Mutating a nanobody against the copper chaperone CopZ

The target is CopZ from Syntrophomonadaceae: MIKKLMVEGMSCQHCKNNIETVLKQMDGINKVTAYYNEGFVNVDFDNSQVKLEDIVDQIEDLGFDVKK

The starting binder is a nanobody: EVQLVESGGGVVQPGGSLRLSCAASGFTFGLPVMYWYRQAAGIERELIAYINYRGRLFYVDSVKGRFTISRDNSENTMYLQMNSLRAEDTGLYYCARSELGLTSSGRARPASFHWGQGTLVTVSS

Folding the sequences together gives this model.
Amino acid sequence: MIKKLMVEGMSCQHCKNNIETVLKQMDGINKVTAYYNEGFVNVDFDNSQVKLEDIVDQIEDLGFDVKK
Amino acid sequence: EVQLVESGGGVVQPGGSLRLSCAASGFTFGLPVMYWYRQAAGIERELIAYINYRGRLFYVDSVKGRFTISRDNSENTMYLQMNSLRAEDTGLYYCARSELGLTSSGRARPASFHWGQGTLVTVSS
Repeated sequence: MIKKLMVEGMSCQHCKNNIETVLKQMDGINKVTAYYNEGFVNVDFDNSQVKLEDIVDQIEDLGFDVKK
Repeated sequence: EVQLVESGGGVVQPGGSLRLSCAASGFTFGLPVMYWYRQAAGIERELIAYINYRGRLFYVDSVKGRFTISRDNSENTMYLQMNSLRAEDTGLYYCARSELGLTSSGRARPASFHWGQGTLVTVSS
């Protein structure tokens, strides 16, 4: 399943790297790419292993705000 | 202004232990996210662990079970306990801190990102 998440607060490459590093370690994440200039994160995940709300919660634990 | 000073680096044999400290000053309001990064020669700085404003912990797989992040009660000092050190752990270790601001919805988010100067860890046989 592929989702584009609109994320506020990503202002630099460190933000991109942190989100990608953290999400890539979650079980069920196939691919993640953060576009900090554009303010979104593309996530390809297996919905039987991880739910979208868990991905959103992890991004928000880093201090970013996910818009739906 | 936020300042971060790392200490505790040194030379250690494989299998040994070190404890790093990161002292933060220059007060902010809010609950920060504090990070440890490392940089090996020829490699970009990489995230290895963090403790967020709610006290939730993260470790990359290569350090899980060997490294432990903690902070003191004042939350001005963060520690990284490194056990079972390996040659690949050699590098310059940085602490970092997200300085938080509020969104229009009242949600805390990073307003800035601050780095320490780094402390060198060498694991050598």

The site spans two helical stretches of CopZ, one carrying H14, N18, T21, V22 and Q25, the other Q58, D61 and L62, along with the neighboring loops. The nanobody's second binding loop, CDR2, gathers N52, R54 and R56 around target D61 and rests Y50 and F58 against target V22. Binder Y37 hydrogen-bonds to target N18, while binder F113 and W115 lie against target H14.

All structures here are computed, and every verdict comes from a predicted interface score, not a measured affinity. Each round mutates the parent, meaning the best design so far. Residues are numbered sequentially, without an antibody scheme.

Round 1. The binder's CDR3 loop takes three mutations: A to L at position 108, P to Y at 110 and A to K at 111. Of the old residues, only P110 reaches the target, grazing G9. The score is about level, so the parent stays. Y110 settles against target C15 and F64, but binder Y50 and R56 lose some packing, which may cancel the gain.

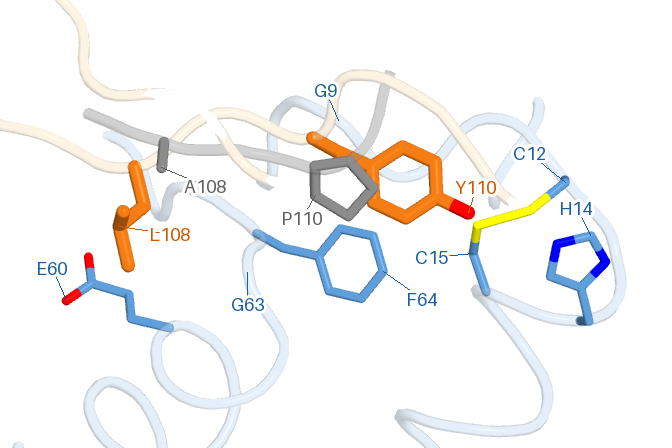
P to Y at 110 and A to L at 108 near target C15, G63 and F64, with old side chains gray, new ones orange and target residues blue. These views use one predicted model apiece and draw its polar contacts as dashes; only those that persist from model to model count as bonds in the text.

Round 2. The proline that grazes target G9 changes alone, P to Q at position 110. The modelled interface is essentially no better or worse. Q110 makes a backbone-to-backbone hydrogen bond with target G63 while binder Y50 slips off target V22, possibly an even trade.

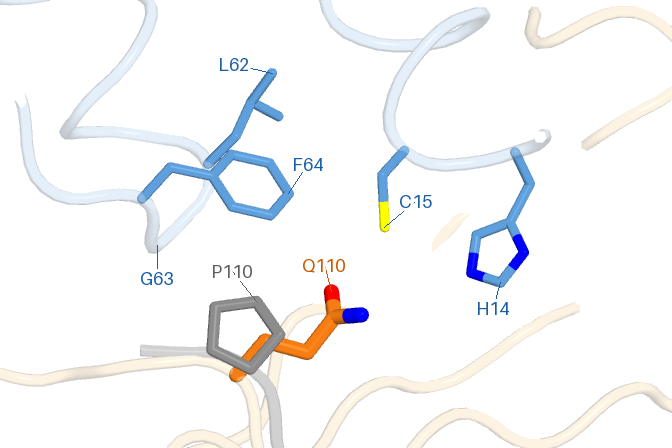
P to Q at 110, beside target L62, G63 and F64.

Round 3. A to P at position 108 replaces a CDR3 alanine with no stable target contact. This is expected neither to help nor to hurt. The proline only brushes target E8, probably too lightly to matter.

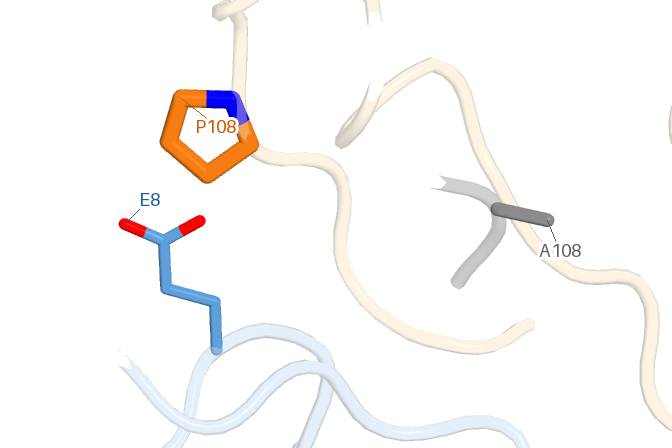
A to P at 108 near target E8, with the old binder overlaid on the new pose.

Round 4. The mutations are Y to K at position 53 and R to Y at 56 in CDR2, plus R to L at 109 in CDR3. Y53 skims target E60, D61 and G63, R56 forms a salt bridge with target D61, and R109 grazes target G9. The variant is inferior by the score. It has no reliable pose from which to read contacts. Tyrosine cannot replace the salt bridge, but any of the three changes could be responsible.

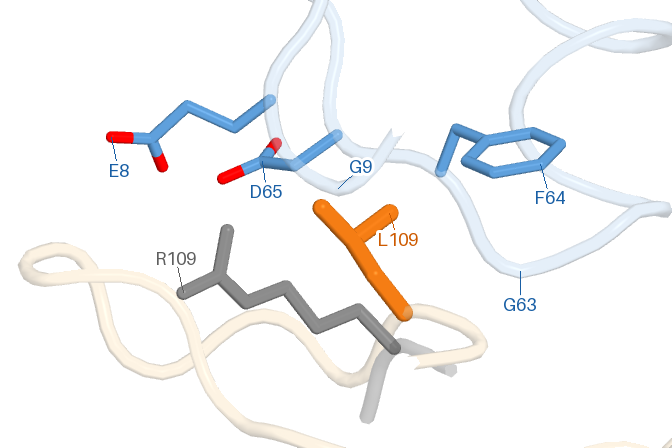
R to L at 109 near target E8, G9 and F64, with the variant overlaid on the parent's pose.

Round 5. CDR2 receives R to H at position 54, R to E at 56 and F to Y at 58. Both arginines pair with target D61, and F58 lies against target V22 and Q25. The modelled interface deteriorates, and the binder cannot be placed with confidence. Removing two positive charges and setting a negative one beside an aspartate is a plausible cause.

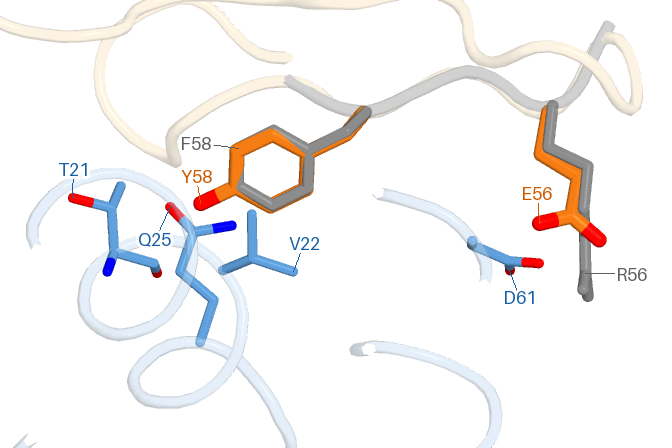
F to Y at 58 and R to E at 56 near target V22, Q25 and D61, with the variant overlaid on the parent's pose.

Round 6. R to L at position 54 comes with R to H at 109 and P to D at 110. R54 has its salt bridge to target D61, while the other two lightly touch target G9. The score hardly moves. L54 makes no lasting contact, but H109 and D110 both meet target F64, and binder S105 hydrogen-bonds to target D65. Gains in CDR3 may offset the loss in CDR2.

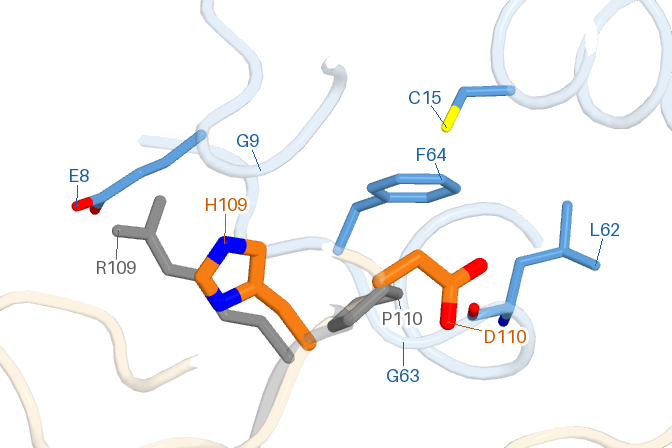
P to D at 110 and R to H at 109, near target G9 and F64.

Round 7. F to S at position 29, in CDR1, joins P to Q at 110 and A to I at 111. Only P110 has even a light contact, with target G9. The modelled interface improves, and this design becomes the parent. Q110 bonds to the backbone of target G63 and also leans on F64. Binder Y50 and N52 gain hydrogen bonds to the target D61 side chain, though R54 loses its salt bridge. Since Q110 alone is neutral, S29 or I111 presumably contributes indirectly, as neither holds a target contact.

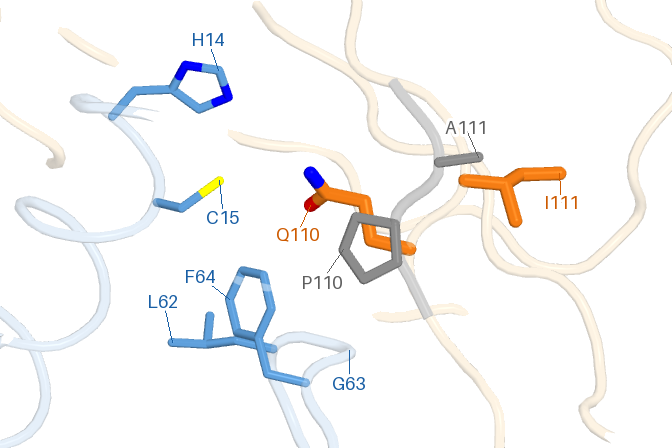
P to Q at 110 and A to I at 111, with target G63 and F64.

Round 8. Three binder residues without stable target contacts change: G to D at position 30, L to I at 57 and I to K at 111. The result roughly ties with the parent and is not kept. The replacements make no lasting contacts either. Around target D61, binder R54 regains its salt bridge as Y50 and N52 lose hydrogen bonds, perhaps balancing out.

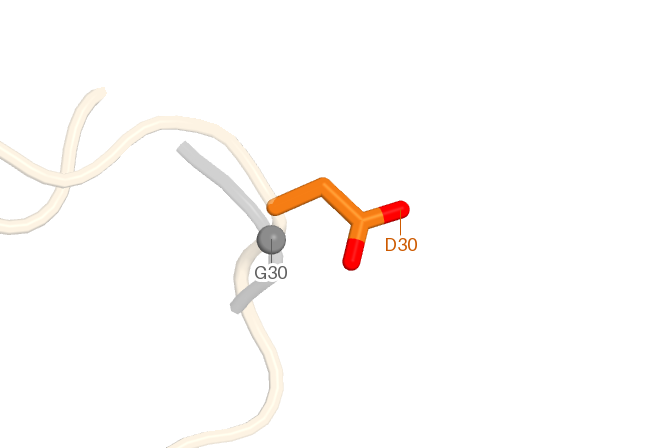
G to D at 30, with no target residue close enough to draw.

Round 9. A to P at position 108 is tried on the current parent, where the alanine brushes target G63 and D65. No real change is expected, and the parent stands. P108 just reaches target G63. Binder Y50 and N52 again lose their hydrogen bonds to target D61, suggesting that this parent depends little on them.

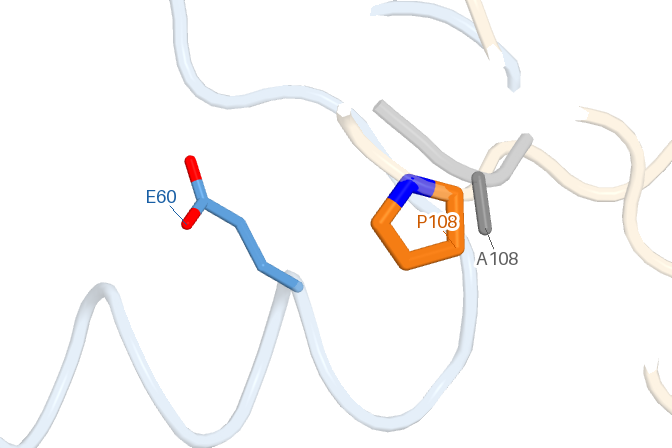
A to P at 108, near target E60.

Round 10. G to D at position 55 is combined with S to R at 105 and A to P at 108. G55 and S105 have no steady partner, and A108 skims target G63 and D65. The trio is expected to help, and all three are carried forward. R105 forms a salt bridge with target D65, binder R54 recovers its bridge to target D61, and binder R109 meets target E8. Better charge pairing with this acidic surface is a likely reason, although no single mutation can take the credit.

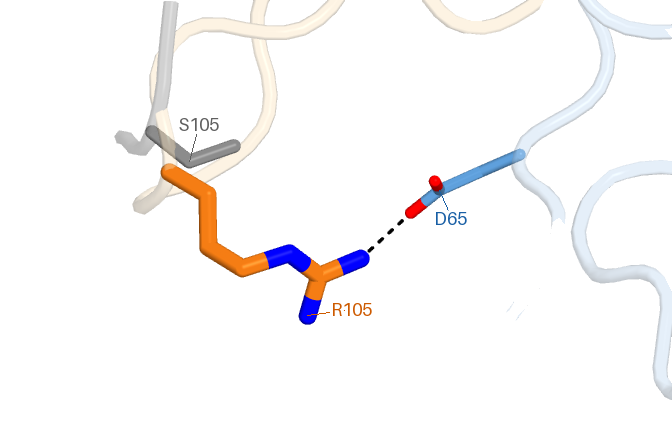
S to R at 105, with target D65.

Round 11. The mutations are Y to D at position 50, R to P at 56 and F to N at 113. Y50 hydrogen-bonds to target Q58 and rests on L62, R56 pairs with target D61, and F113 lies against target H14. The modelled interface deteriorates sharply, leaving no trustworthy pose. The loss of two aromatic rings and a salt bridge could explain it, as could a new acid near an acidic helix or a proline distorting CDR2.

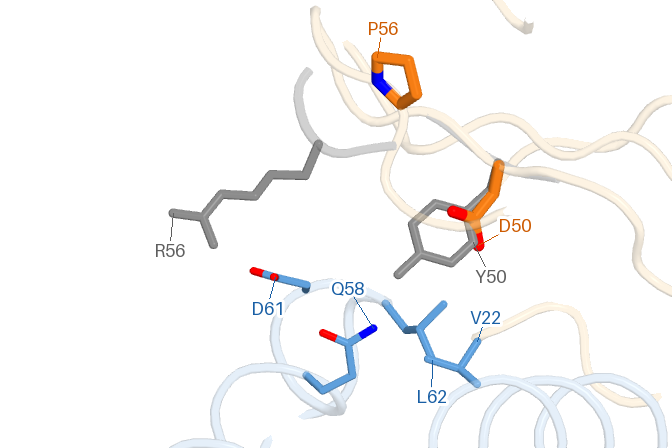
Y to D at 50 and R to P at 56 near target Q58, D61 and L62, with the variant overlaid on the parent's pose.

Round 12. D to G at position 55 accompanies T to D at 103 and R to D at 105. D55 has no stable contact, while T103 grazes target D65 and R105 forms a salt bridge with it. These changes are expected to hurt. D103 puts a negative charge close to target D65, D105 has no partner, and binder R109 comes away from target E8 and G9. Swapping attraction for repulsion probably accounts for the decline.

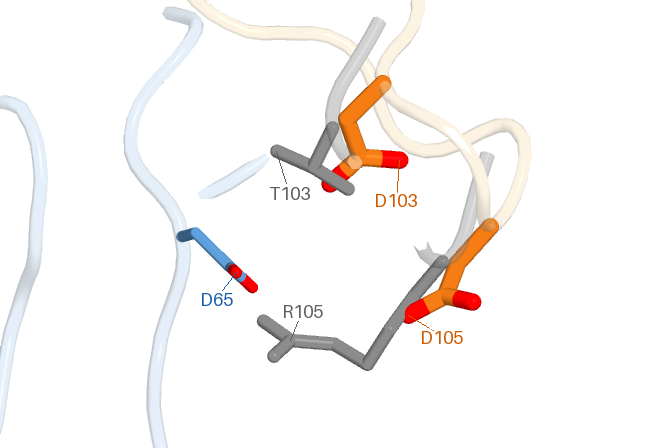
T to D at 103 and R to D at 105, with target D65.

Round 13. A single mutation, P to Y at position 32, replaces a CDR1 residue with no lasting target contact. The variant is far superior by the score and becomes the parent. Y32 has no steady contact either, but CDR2 gains some: N52 packs against and hydrogen-bonds to target D61, and Y53 bonds to the backbone of target E60. Removing a rigid proline or adding an aromatic ring may help seat the neighboring loop.

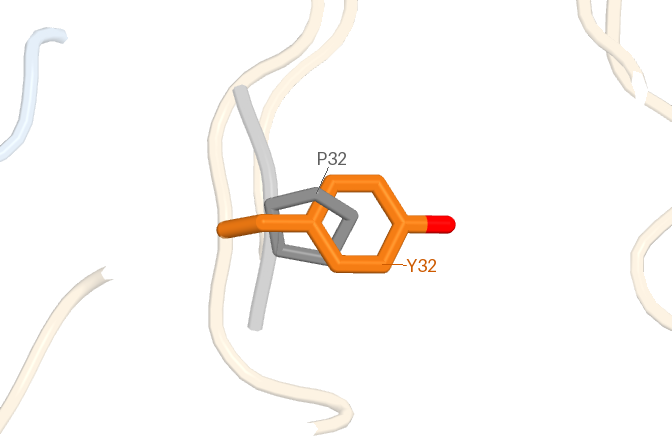
P to Y at 32, with no target residue within drawing distance.

Round 14. Y to K at position 53 changes the tyrosine that now bonds to the target E60 backbone and lies against target D61. This is expected to hurt badly. K53 finds no stable partner, binder N52 loses part of its hold on target D61, and binder R54 loses a salt bridge to target D57. Even beside acidic residues, a flexible positive side chain seems a poor substitute for a well-placed ring and hydroxyl.

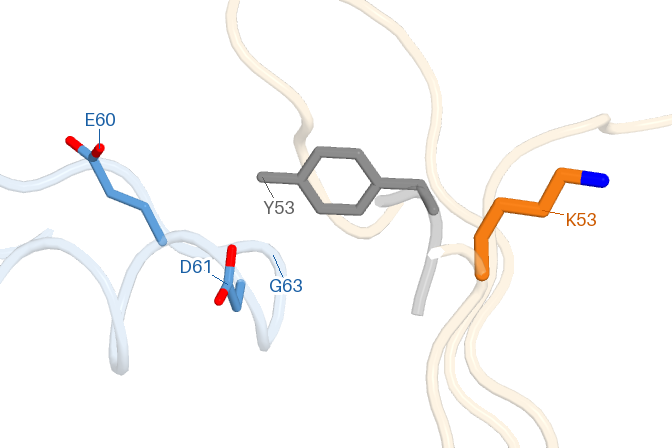
Y to K at 53, near target E60, D61 and G63.

Round 15. The binder takes R to K at position 54, D to G at 55 and Q to Y at 110. R54 bridges target D57 and D61, D55 has no steady contact, and Q110 engages target G63 and F64. By the score, the variant is inferior. Y110 keeps those contacts and adds target G9 and C15, but K54 reaches only D61 on the target, and binder R56 also loses target D57. Lysine may span two acids less well than arginine's broad charged tip, though binder T103 and R109 lose packing too.

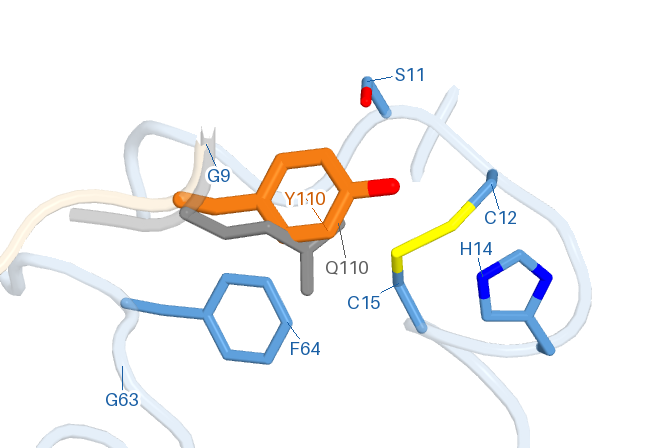
Q to Y at 110, among target G9, C15, G63 and F64.

Round 16. R to S at position 56 comes with Y to R at 59 and P to G at 108. R56 pairs with target D57 and D61, the Y59 backbone bonds to target Q25, and P108 skims target G63, F64 and D65. The modelled interface deteriorates greatly. R59 keeps the backbone bond, but S56 offers only a hydrogen bond to target D61, and binder N52 and Y53 lose bonds of their own. New CDR3 salt bridges apparently cannot make up for a loosened CDR2, and glycine may add unwanted flexibility.

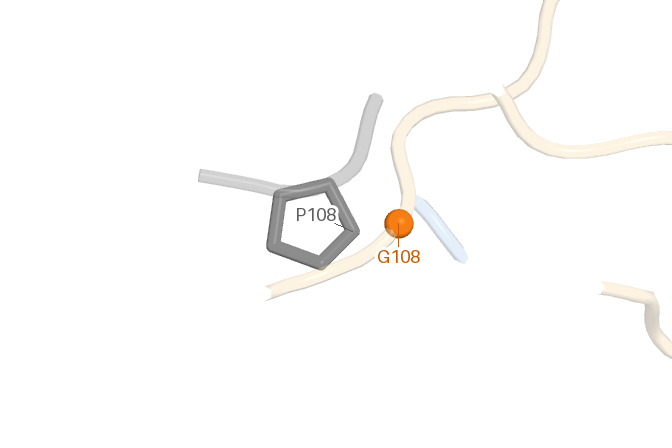
P to G at 108, with no target residue near enough to show.

Round 17. R to K at position 54 and Q to Y at 110 return, now with R to S at 105. R54 bridges target D57 and D61, Q110 meets target G63 and F64, and R105 has no stable contact in this parent. The combination is expected to hurt. Y110 again adds packing, but K54 and S105 have no steady partners, and binder R56, T103 and R109 lose the same contacts as in round 15. The repetition points toward the two shared mutations without separating them.

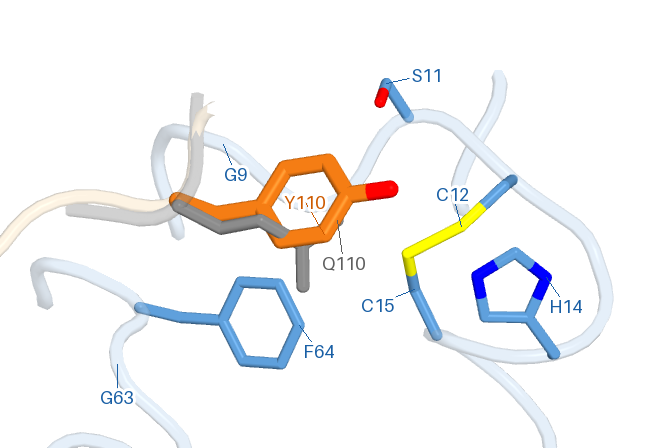
Q to Y at 110, with target G9, C12, C15 and F64.

The best design is the parent made in round 13, which carries S29, Y32, D55, R105, P108, Q110 and I111. It is far superior to the start by the score, although its predicted interface is only moderately confident.

Its sequence is: EVQLVESGGGVVQPGGSLRLSCAASGFTSGLYVMYWYRQAAGIERELIAYINYRDRLFYVDSVKGRFTISRDNSENTMYLQMNSLRAEDTGLYYCARSELGLTSRGRPRQISFHWGQGTLVTVSS

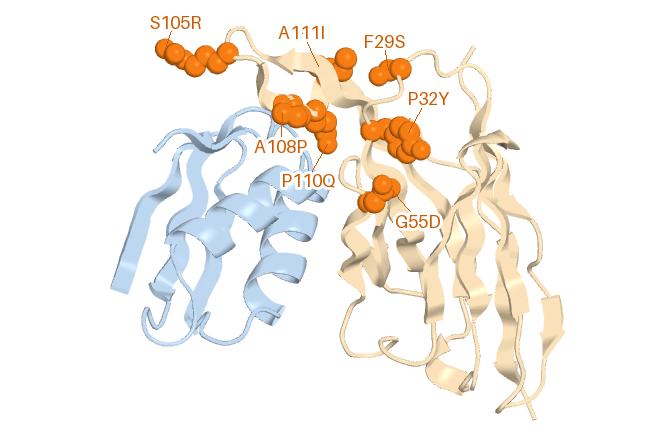
The whole final complex, with CopZ pale blue, the nanobody pale orange and side chains that differ from the start as orange spheres.

Against CopZ, the predictions favor a CDR2 fitted to the acidic helix. That means arginines at binder positions 54 and 56 to span target D57 and D61, an asparagine at 52 to hydrogen-bond to target D61, and a tyrosine at 50 against target Q58 and L62. Tyrosine at 53 has the most direct support among these, since it alone is tested by a single mutation. Tyrosine at 32 is strongly favored over proline, apparently for its effect on CDR2.

In CDR3, the favored design pairs R107 with target E60 and R109 with target E8, and sets Q110 against target G63 and F64. On the other helix, it keeps the aromatic binder residues Y37, F58 and W115 at target N18, V22 and H14 respectively, though none is tested alone.

The predictions disfavor lysine at binder position 53, along with combinations that remove R56 or place acids facing target D61 or D65. They also give little reason to chase extra packing at position 110 if contacts in CDR2 are lost along the way.